# Editing a nanobody against a BetR domain protein

An arginine stands on a helix of the target, a BetR domain protein from Lactobacillales. The site around it includes an acidic loop and a hydrophobic patch of phenylalanine, methionine, leucine and isoleucine. The binder is a nanobody, and each variant is made from the best design so far, called the parent. None of these binders has been made or tested; their structures and binding effects are all predictions.

Target sequence: MDGRLLKAKIVIKGMKIEEFLTKANEYGKLDRSKYYRVLRGEDEFDRSEILTISKTLDLSDNEMLDIFFKQEVS

Starting nanobody: DVQLVESGGGLVQPGGSLRLSCAASGFTDNGYYMGWFRQAPGKEREFIGTIDWELNLAWYAVSEKGRFTISRDNSKNTLYLQMNSLRPEDTAVYYCARKKGIRSPRYVDYWGQGTLVTVSS

Residues are numbered sequentially along each chain, not by an antibody scheme. In the starting model, the binder's Asp52 and Glu54 form salt bridges with target Arg47, its Tyr33 lies against that arginine, and its Lys100 bonds to it backbone to backbone. The binder's CDR2 reaches the helical surface around target Phe69, while CDR3 follows the loop containing target Asp43 and Glu44.

## D52Y and L55A

In CDR2, Asp52 pairs with target Arg47, and Leu55 grazes target Met64. Variant D52Y/L55A, modelled against the target, shows a large loss in affinity. It has no reliable placement on the site. Removing the salt bridge is a likely cause, although the effects of the two edits cannot be separated.

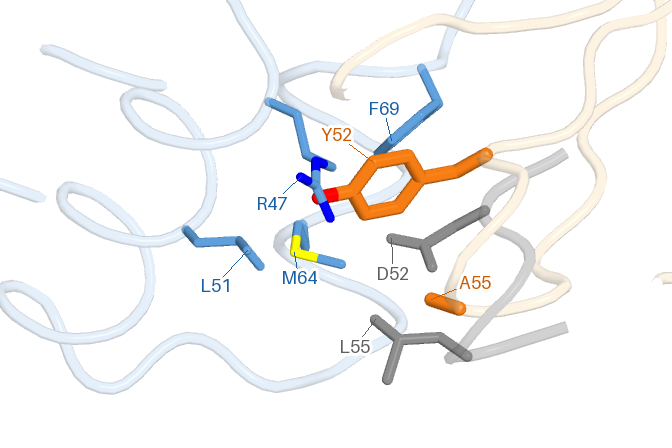
D52Y and L55A near target Arg47, Leu51, Met64 and Phe69, with old side chains in gray, new ones in orange and target residues in blue. Throughout, dashed lines are the polar contacts of just the one model drawn; the text follows the consensus of the predictions, so the two can differ.

## Y33R

Tyr33, in CDR1, rests against target Arg47 and Phe69. The predicted outcome of Y33R for engagement of the target is a loss. The new contacts are uncertain, but the edit removes an aromatic surface and would put a positive charge beside the target's arginine, where repulsion is plausible.

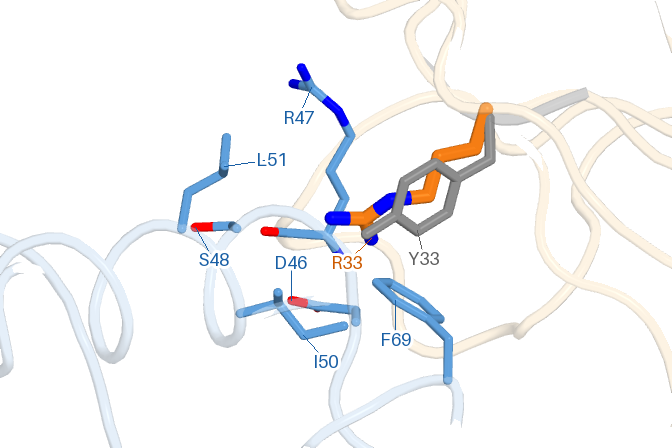
Y33R laid onto the parent's pose, with target Asp46, Arg47, Ile50 and Phe69.

## Y32L and L57I

Tyr32 of CDR1 only brushes target Arg47, while Leu57 of CDR2 lies against target Asp61. The binder carrying Y32L and L57I is predicted to underperform the parent, and its position on the target is unresolved. Isoleucine branches closer to the backbone than leucine and may fit differently, or the tyrosine may help to shape CDR1.

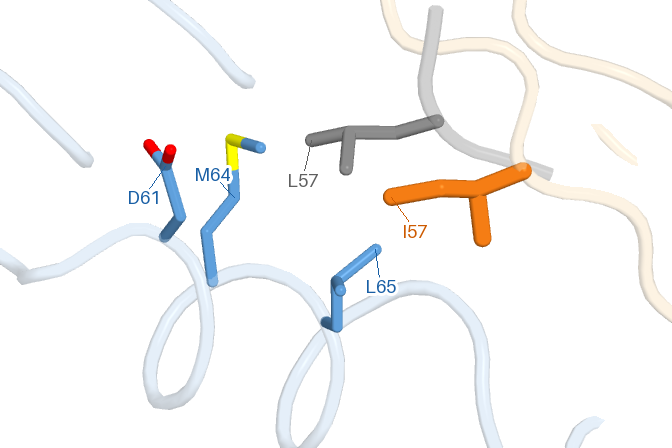
L57I with target Asp61, Met64 and Leu65.

## G31S and I102F

Gly31, in CDR1, has marginal contact with target Arg47. Ile102, in CDR3, nestles against target Ile50, Phe68 and Phe69, and its backbone hydrogen-bonds to target Glu44. For variant G31S/I102F, computed affinity falls steeply, and no dependable complex emerges. A rigid phenyl ring may be too bulky for the space the isoleucine fills, though the serine could also contribute.

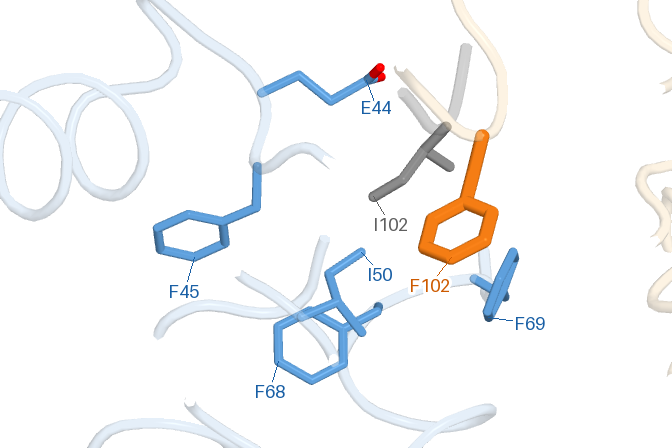
I102F with target Glu44, Ile50, Phe68 and Phe69.

## W53I and I102F

The same replacement of binder Ile102 now accompanies an edit at Trp53, a CDR2 residue with no lasting contact to the target. The expected outcome of W53I with I102F is a large loss in engagement, with no settled binding geometry. Suspicion falls on the phenylalanine shared with the previous variant, but it is never tried alone, and the tryptophan may support its own loop.

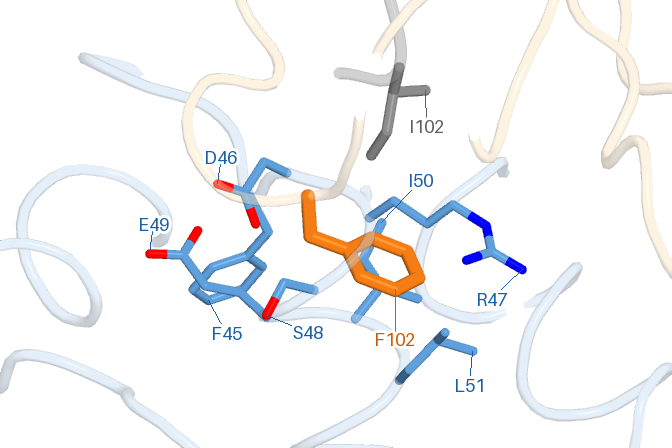
I102F superimposed on the parent's pose, with target Phe45 through Leu51.

## Y33V and D52E

Both edits fall beside target Arg47: binder Tyr33 lies against it and target Phe69, and binder Asp52 pairs with its charge. With Y33V and D52E, the binder is predicted to fall far short of the parent. The model cannot place it with confidence. Valine probably lacks the ring's reach, and glutamate, though still acidic, may hold its charge too far out.

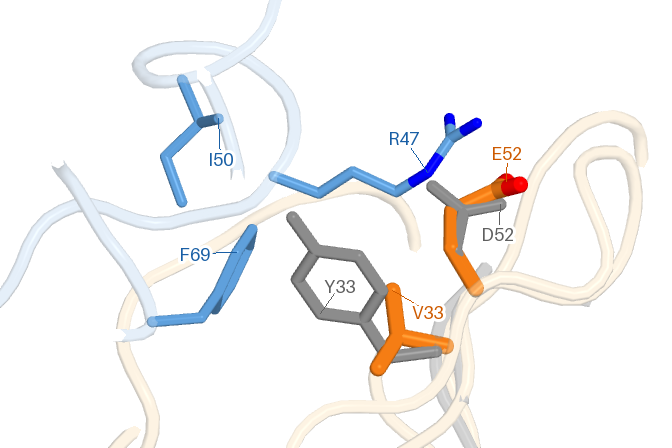
Y33V and D52E laid onto the parent's pose, with target Arg47, Ile50 and Phe69.

## W59S

Trp59, in CDR2, sets its large ring against target Leu65 and Phe69. Variant W59S, modelled against the target, shows a large gain in affinity and becomes the parent.

Ser59 still touches target Phe69 and now hydrogen-bonds to that residue's backbone. Neighbouring contacts change too: binder Leu57 leaves target Asp61 for Phe69, binder Asp52 also meets that phenylalanine, and binder Leu55 settles against target Met64. The bulky tryptophan may have held CDR2 away from the hydrophobic patch, whereas serine lets the loop sit closer and supplies a hydroxyl for the target's backbone.

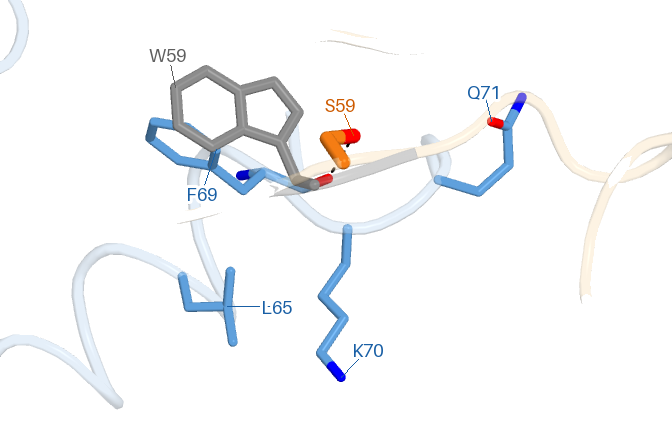
W59S with target Leu65, Phe69, Lys70 and Gln71.

## A58E and R103E

Ala58 of CDR2 makes glancing contact with target Leu65 and Phe69, and Arg103 of CDR3 bonds through its backbone to target Glu44. The predicted outcome of A58E with R103E is improved engagement, and both edits are carried forward.

Glu58 remains as peripheral as the alanine. Glu103 keeps the backbone bond and rests against target Gln71. Elsewhere, binder Ser59 gains a hydrogen bond to that glutamine and binder Leu57 reaches target Met64, while binder Ile102 loses touch with target Ile50. Recruiting the glutamine may explain the gain, but neither edit can be credited alone.

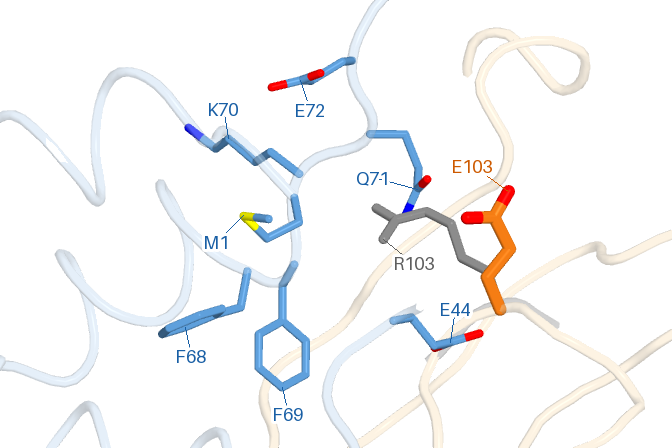
R103E with target Glu44, Phe69, Gln71 and Glu72.

## Y32N and Y107A

Binder Tyr32 skims target Arg47, whereas Tyr107, in CDR3, hydrogen-bonds to target Asp43 and lies along Glu44. The binder carrying Y32N and Y107A is predicted to underperform the parent by a wide margin, and its pose is uncertain. Alanine supplies neither a hydroxyl nor a ring, so a weaker hold on the acidic loop is a reasonable inference, although the CDR1 edit may share responsibility.

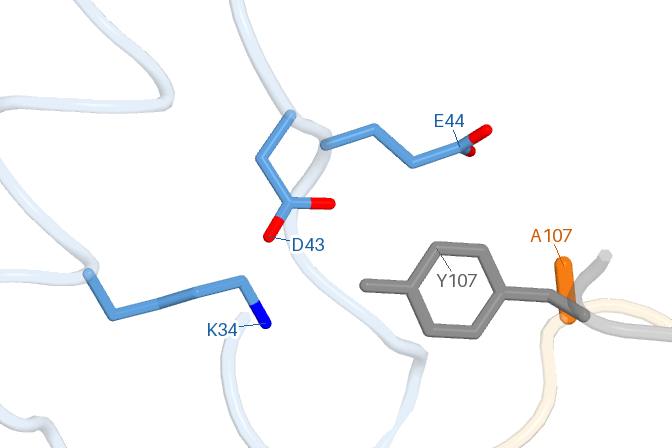
Y107A overlaid on the parent's pose, with target Lys34, Asp43 and Glu44.

## I102T

In this parent, binder Ile102 contacts target Phe68 and Phe69 and retains its backbone bond to target Glu44. Variant I102T shows a large loss in computed affinity and yields no trustworthy pose. Because the edit stands alone, the effect belongs to this position. Threonine branches like isoleucine but is smaller and polar, so it probably covers the aromatic patch poorly.

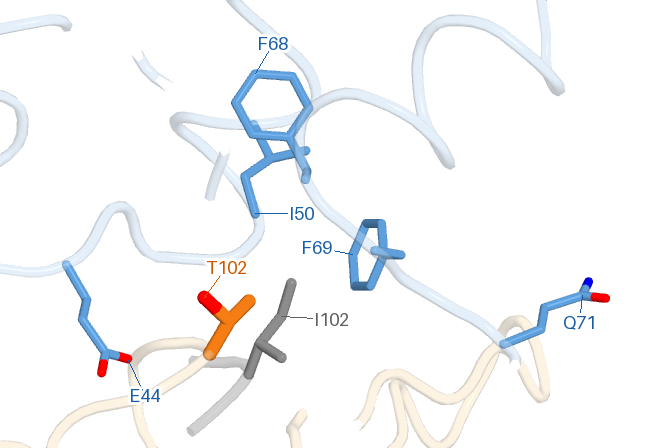
I102T with target Glu44, Ile50, Phe68 and Phe69.

## L57I and I102R

Binder Leu57 now sits against target Met64 and Phe69, and binder Ile102 against target Phe68 and Phe69. The modelled outcome of L57I with I102R is a severe loss of engagement, leaving the new contacts undefined. Burying a long, charged side chain against phenylalanines is likely to be costly, and the altered branching at binder position 57 may add to the cost.

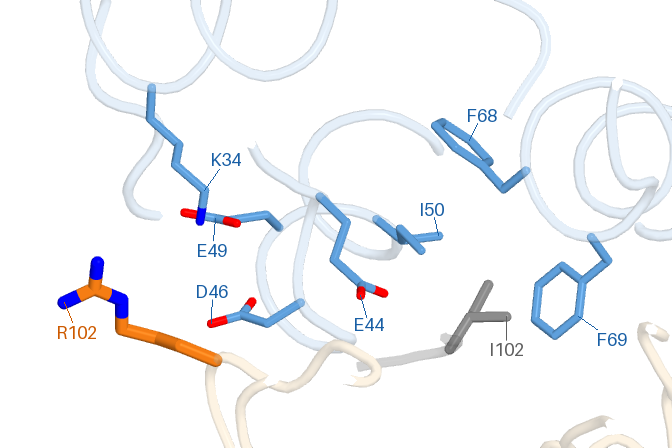
I102R laid onto the parent's pose, with target Glu44, Ile50, Phe68 and Phe69.

## G31M

The backbone of binder Gly31 hydrogen-bonds to target Arg47 in the current parent. Carrying G31M, the nanobody is expected to bind far less well than the parent, and no convincing arrangement is found. Glycine needs little room and permits unusual backbone angles, so methionine may crowd the site or bend CDR1 away from the arginine.

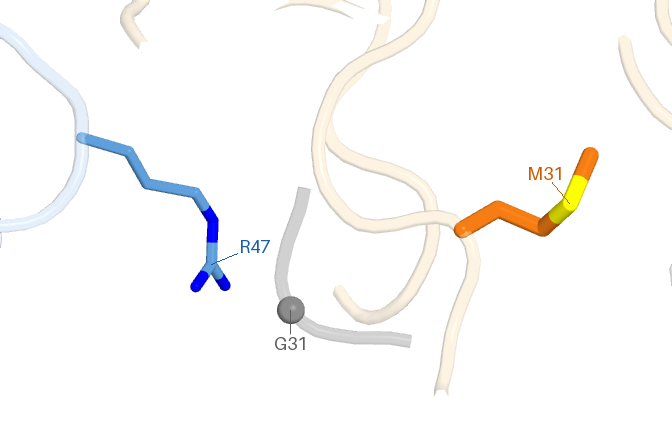
G31M superimposed on the parent's pose, with target Arg47.

## G31W and D52Y

Binder Gly31 and Asp52 both engage target Arg47, and the aspartate also touches target Phe69. Variant G31W/D52Y shows a sharp drop in predicted affinity, without a well-defined complex. Added bulk and a missing negative charge could each disturb the arginine's surroundings, in keeping with the earlier variants at these positions.

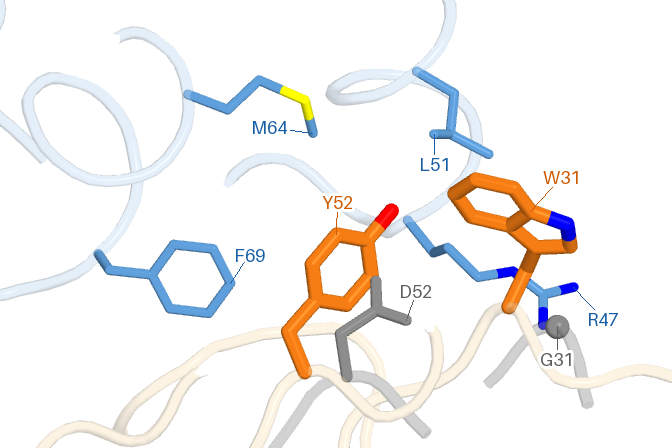
G31W and D52Y with target Arg47, Leu51, Met64 and Phe69.

## D52N and L57I

Binder Asp52 pairs with target Arg47 and shares target Phe69 with binder Leu57, which also meets target Met64. The predicted outcome of D52N with L57I is a large loss in engagement. The binding mode is unclear. Asparagine is close to aspartate in size but neutral, which suggests that the charge matters. However, L57I appears only in variants that lose ground, so it cannot be assumed harmless.

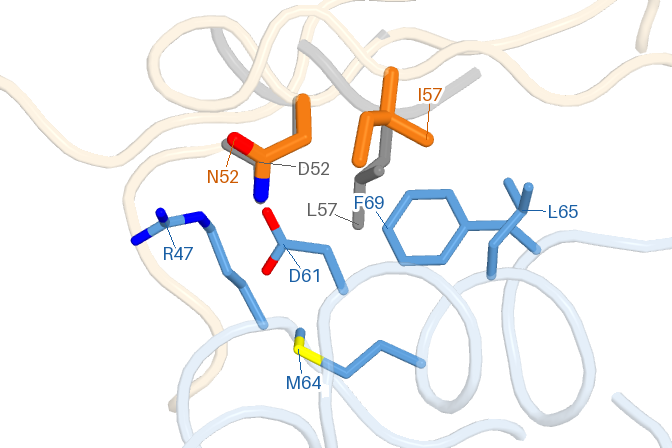
D52N and L57I overlaid on the parent's pose, with target Arg47, Asp61, Met64 and Phe69.

## E103K and S104R

In CDR3, Glu103 and Ser104 both bond through their backbones to target Glu44, and Glu103 also touches target Gln71. The binder carrying E103K and S104R is predicted to outperform the parent and takes its place.

The backbone bonds persist. Arg104 extends along target Asp43 and Glu44 and hydrogen-bonds to the backbone of target Gly41. Lys103 gives up the contact with target Gln71, which the binder's framework residue Phe47 now meets, and binder Tyr107 gains a bond to the backbone of target Glu44. Greater reach and positive charge plausibly suit this acidic loop, though the gain belongs to the pair of edits.

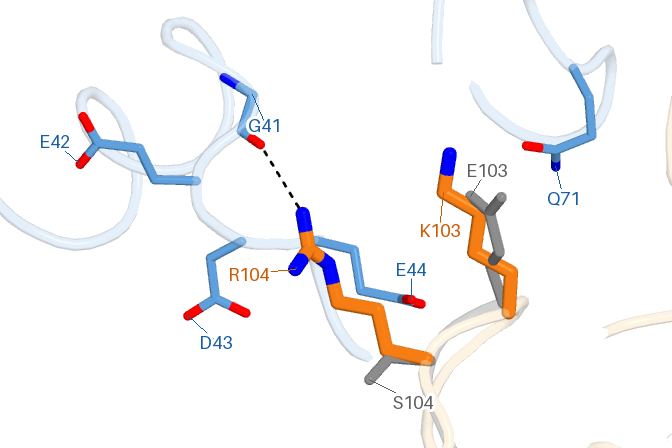
E103K and S104R with target Gly41, Glu42, Asp43, Glu44 and Gln71.

## E54W

Glu54, in CDR2, forms a salt bridge with target Arg47. Variant E54W, modelled against the target, shows a loss in affinity and is not retained. Trp54 scarcely reaches the arginine. Binder Ile102 picks up contact with target Phe68, but this apparently does not repay the lost charge pairing.

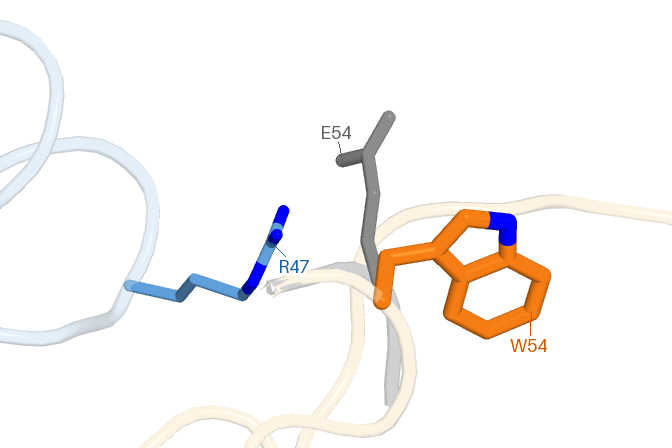
E54W with target Arg47.

## What the target asks of a binder

The best design overall carries A58E, W59S, R103K and S104R relative to the start. It is predicted to bind far better than the starting nanobody, and its interface is modelled with confidence.

Final sequence: DVQLVESGGGLVQPGGSLRLSCAASGFTDNGYYMGWFRQAPGKEREFIGTIDWELNLESYAVSEKGRFTISRDNSKNTLYLQMNSLRPEDTAVYYCARKKGIKRPRYVDYWGQGTLVTVSS

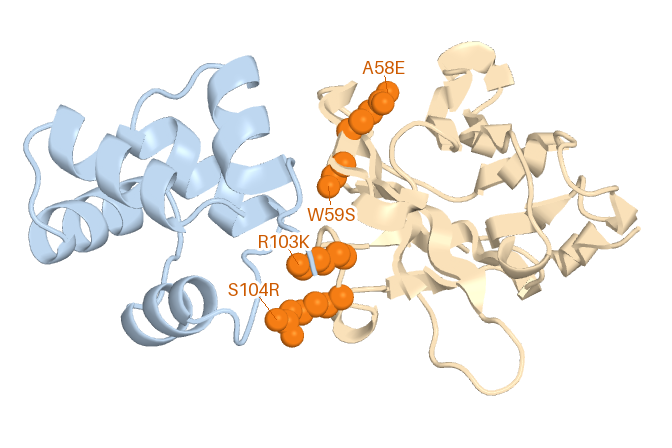
The whole final complex, with the target in pale blue, the binder in pale orange and the side chains changed by A58E, W59S, R103K and S104R as orange spheres.

Around target Arg47, the predictions favor acidic side chains at binder positions 52 and 54, tyrosine at 33 and glycine at 31. At binder position 52 they favor keeping aspartate itself, although every replacement comes with a second edit.

On the patch around target Phe69, they favor the binder's medium-sized aliphatic residues, Ile102 and Leu57, together with a small hydrogen-bonding side chain at binder position 59 that reaches the backbone of target Phe69 as well as target Gln71.

Along the target's acidic loop, they favor backbone hydrogen bonds from binder positions 102 to 104, supported by the binder's Arg104, Arg106 and Tyr107, with Arg106 forming a salt bridge to target Asp43. Binder position 103 keeps its backbone bond with either charge.

The predictions argue against bulk at binder positions 31 and 59, against removing acids or adding positive charge beside the target's arginine, and against a polar residue at binder position 102. On the weaker evidence of paired edits, they also discourage an aromatic or charged residue at 102 and the loss of the tyrosine at 107.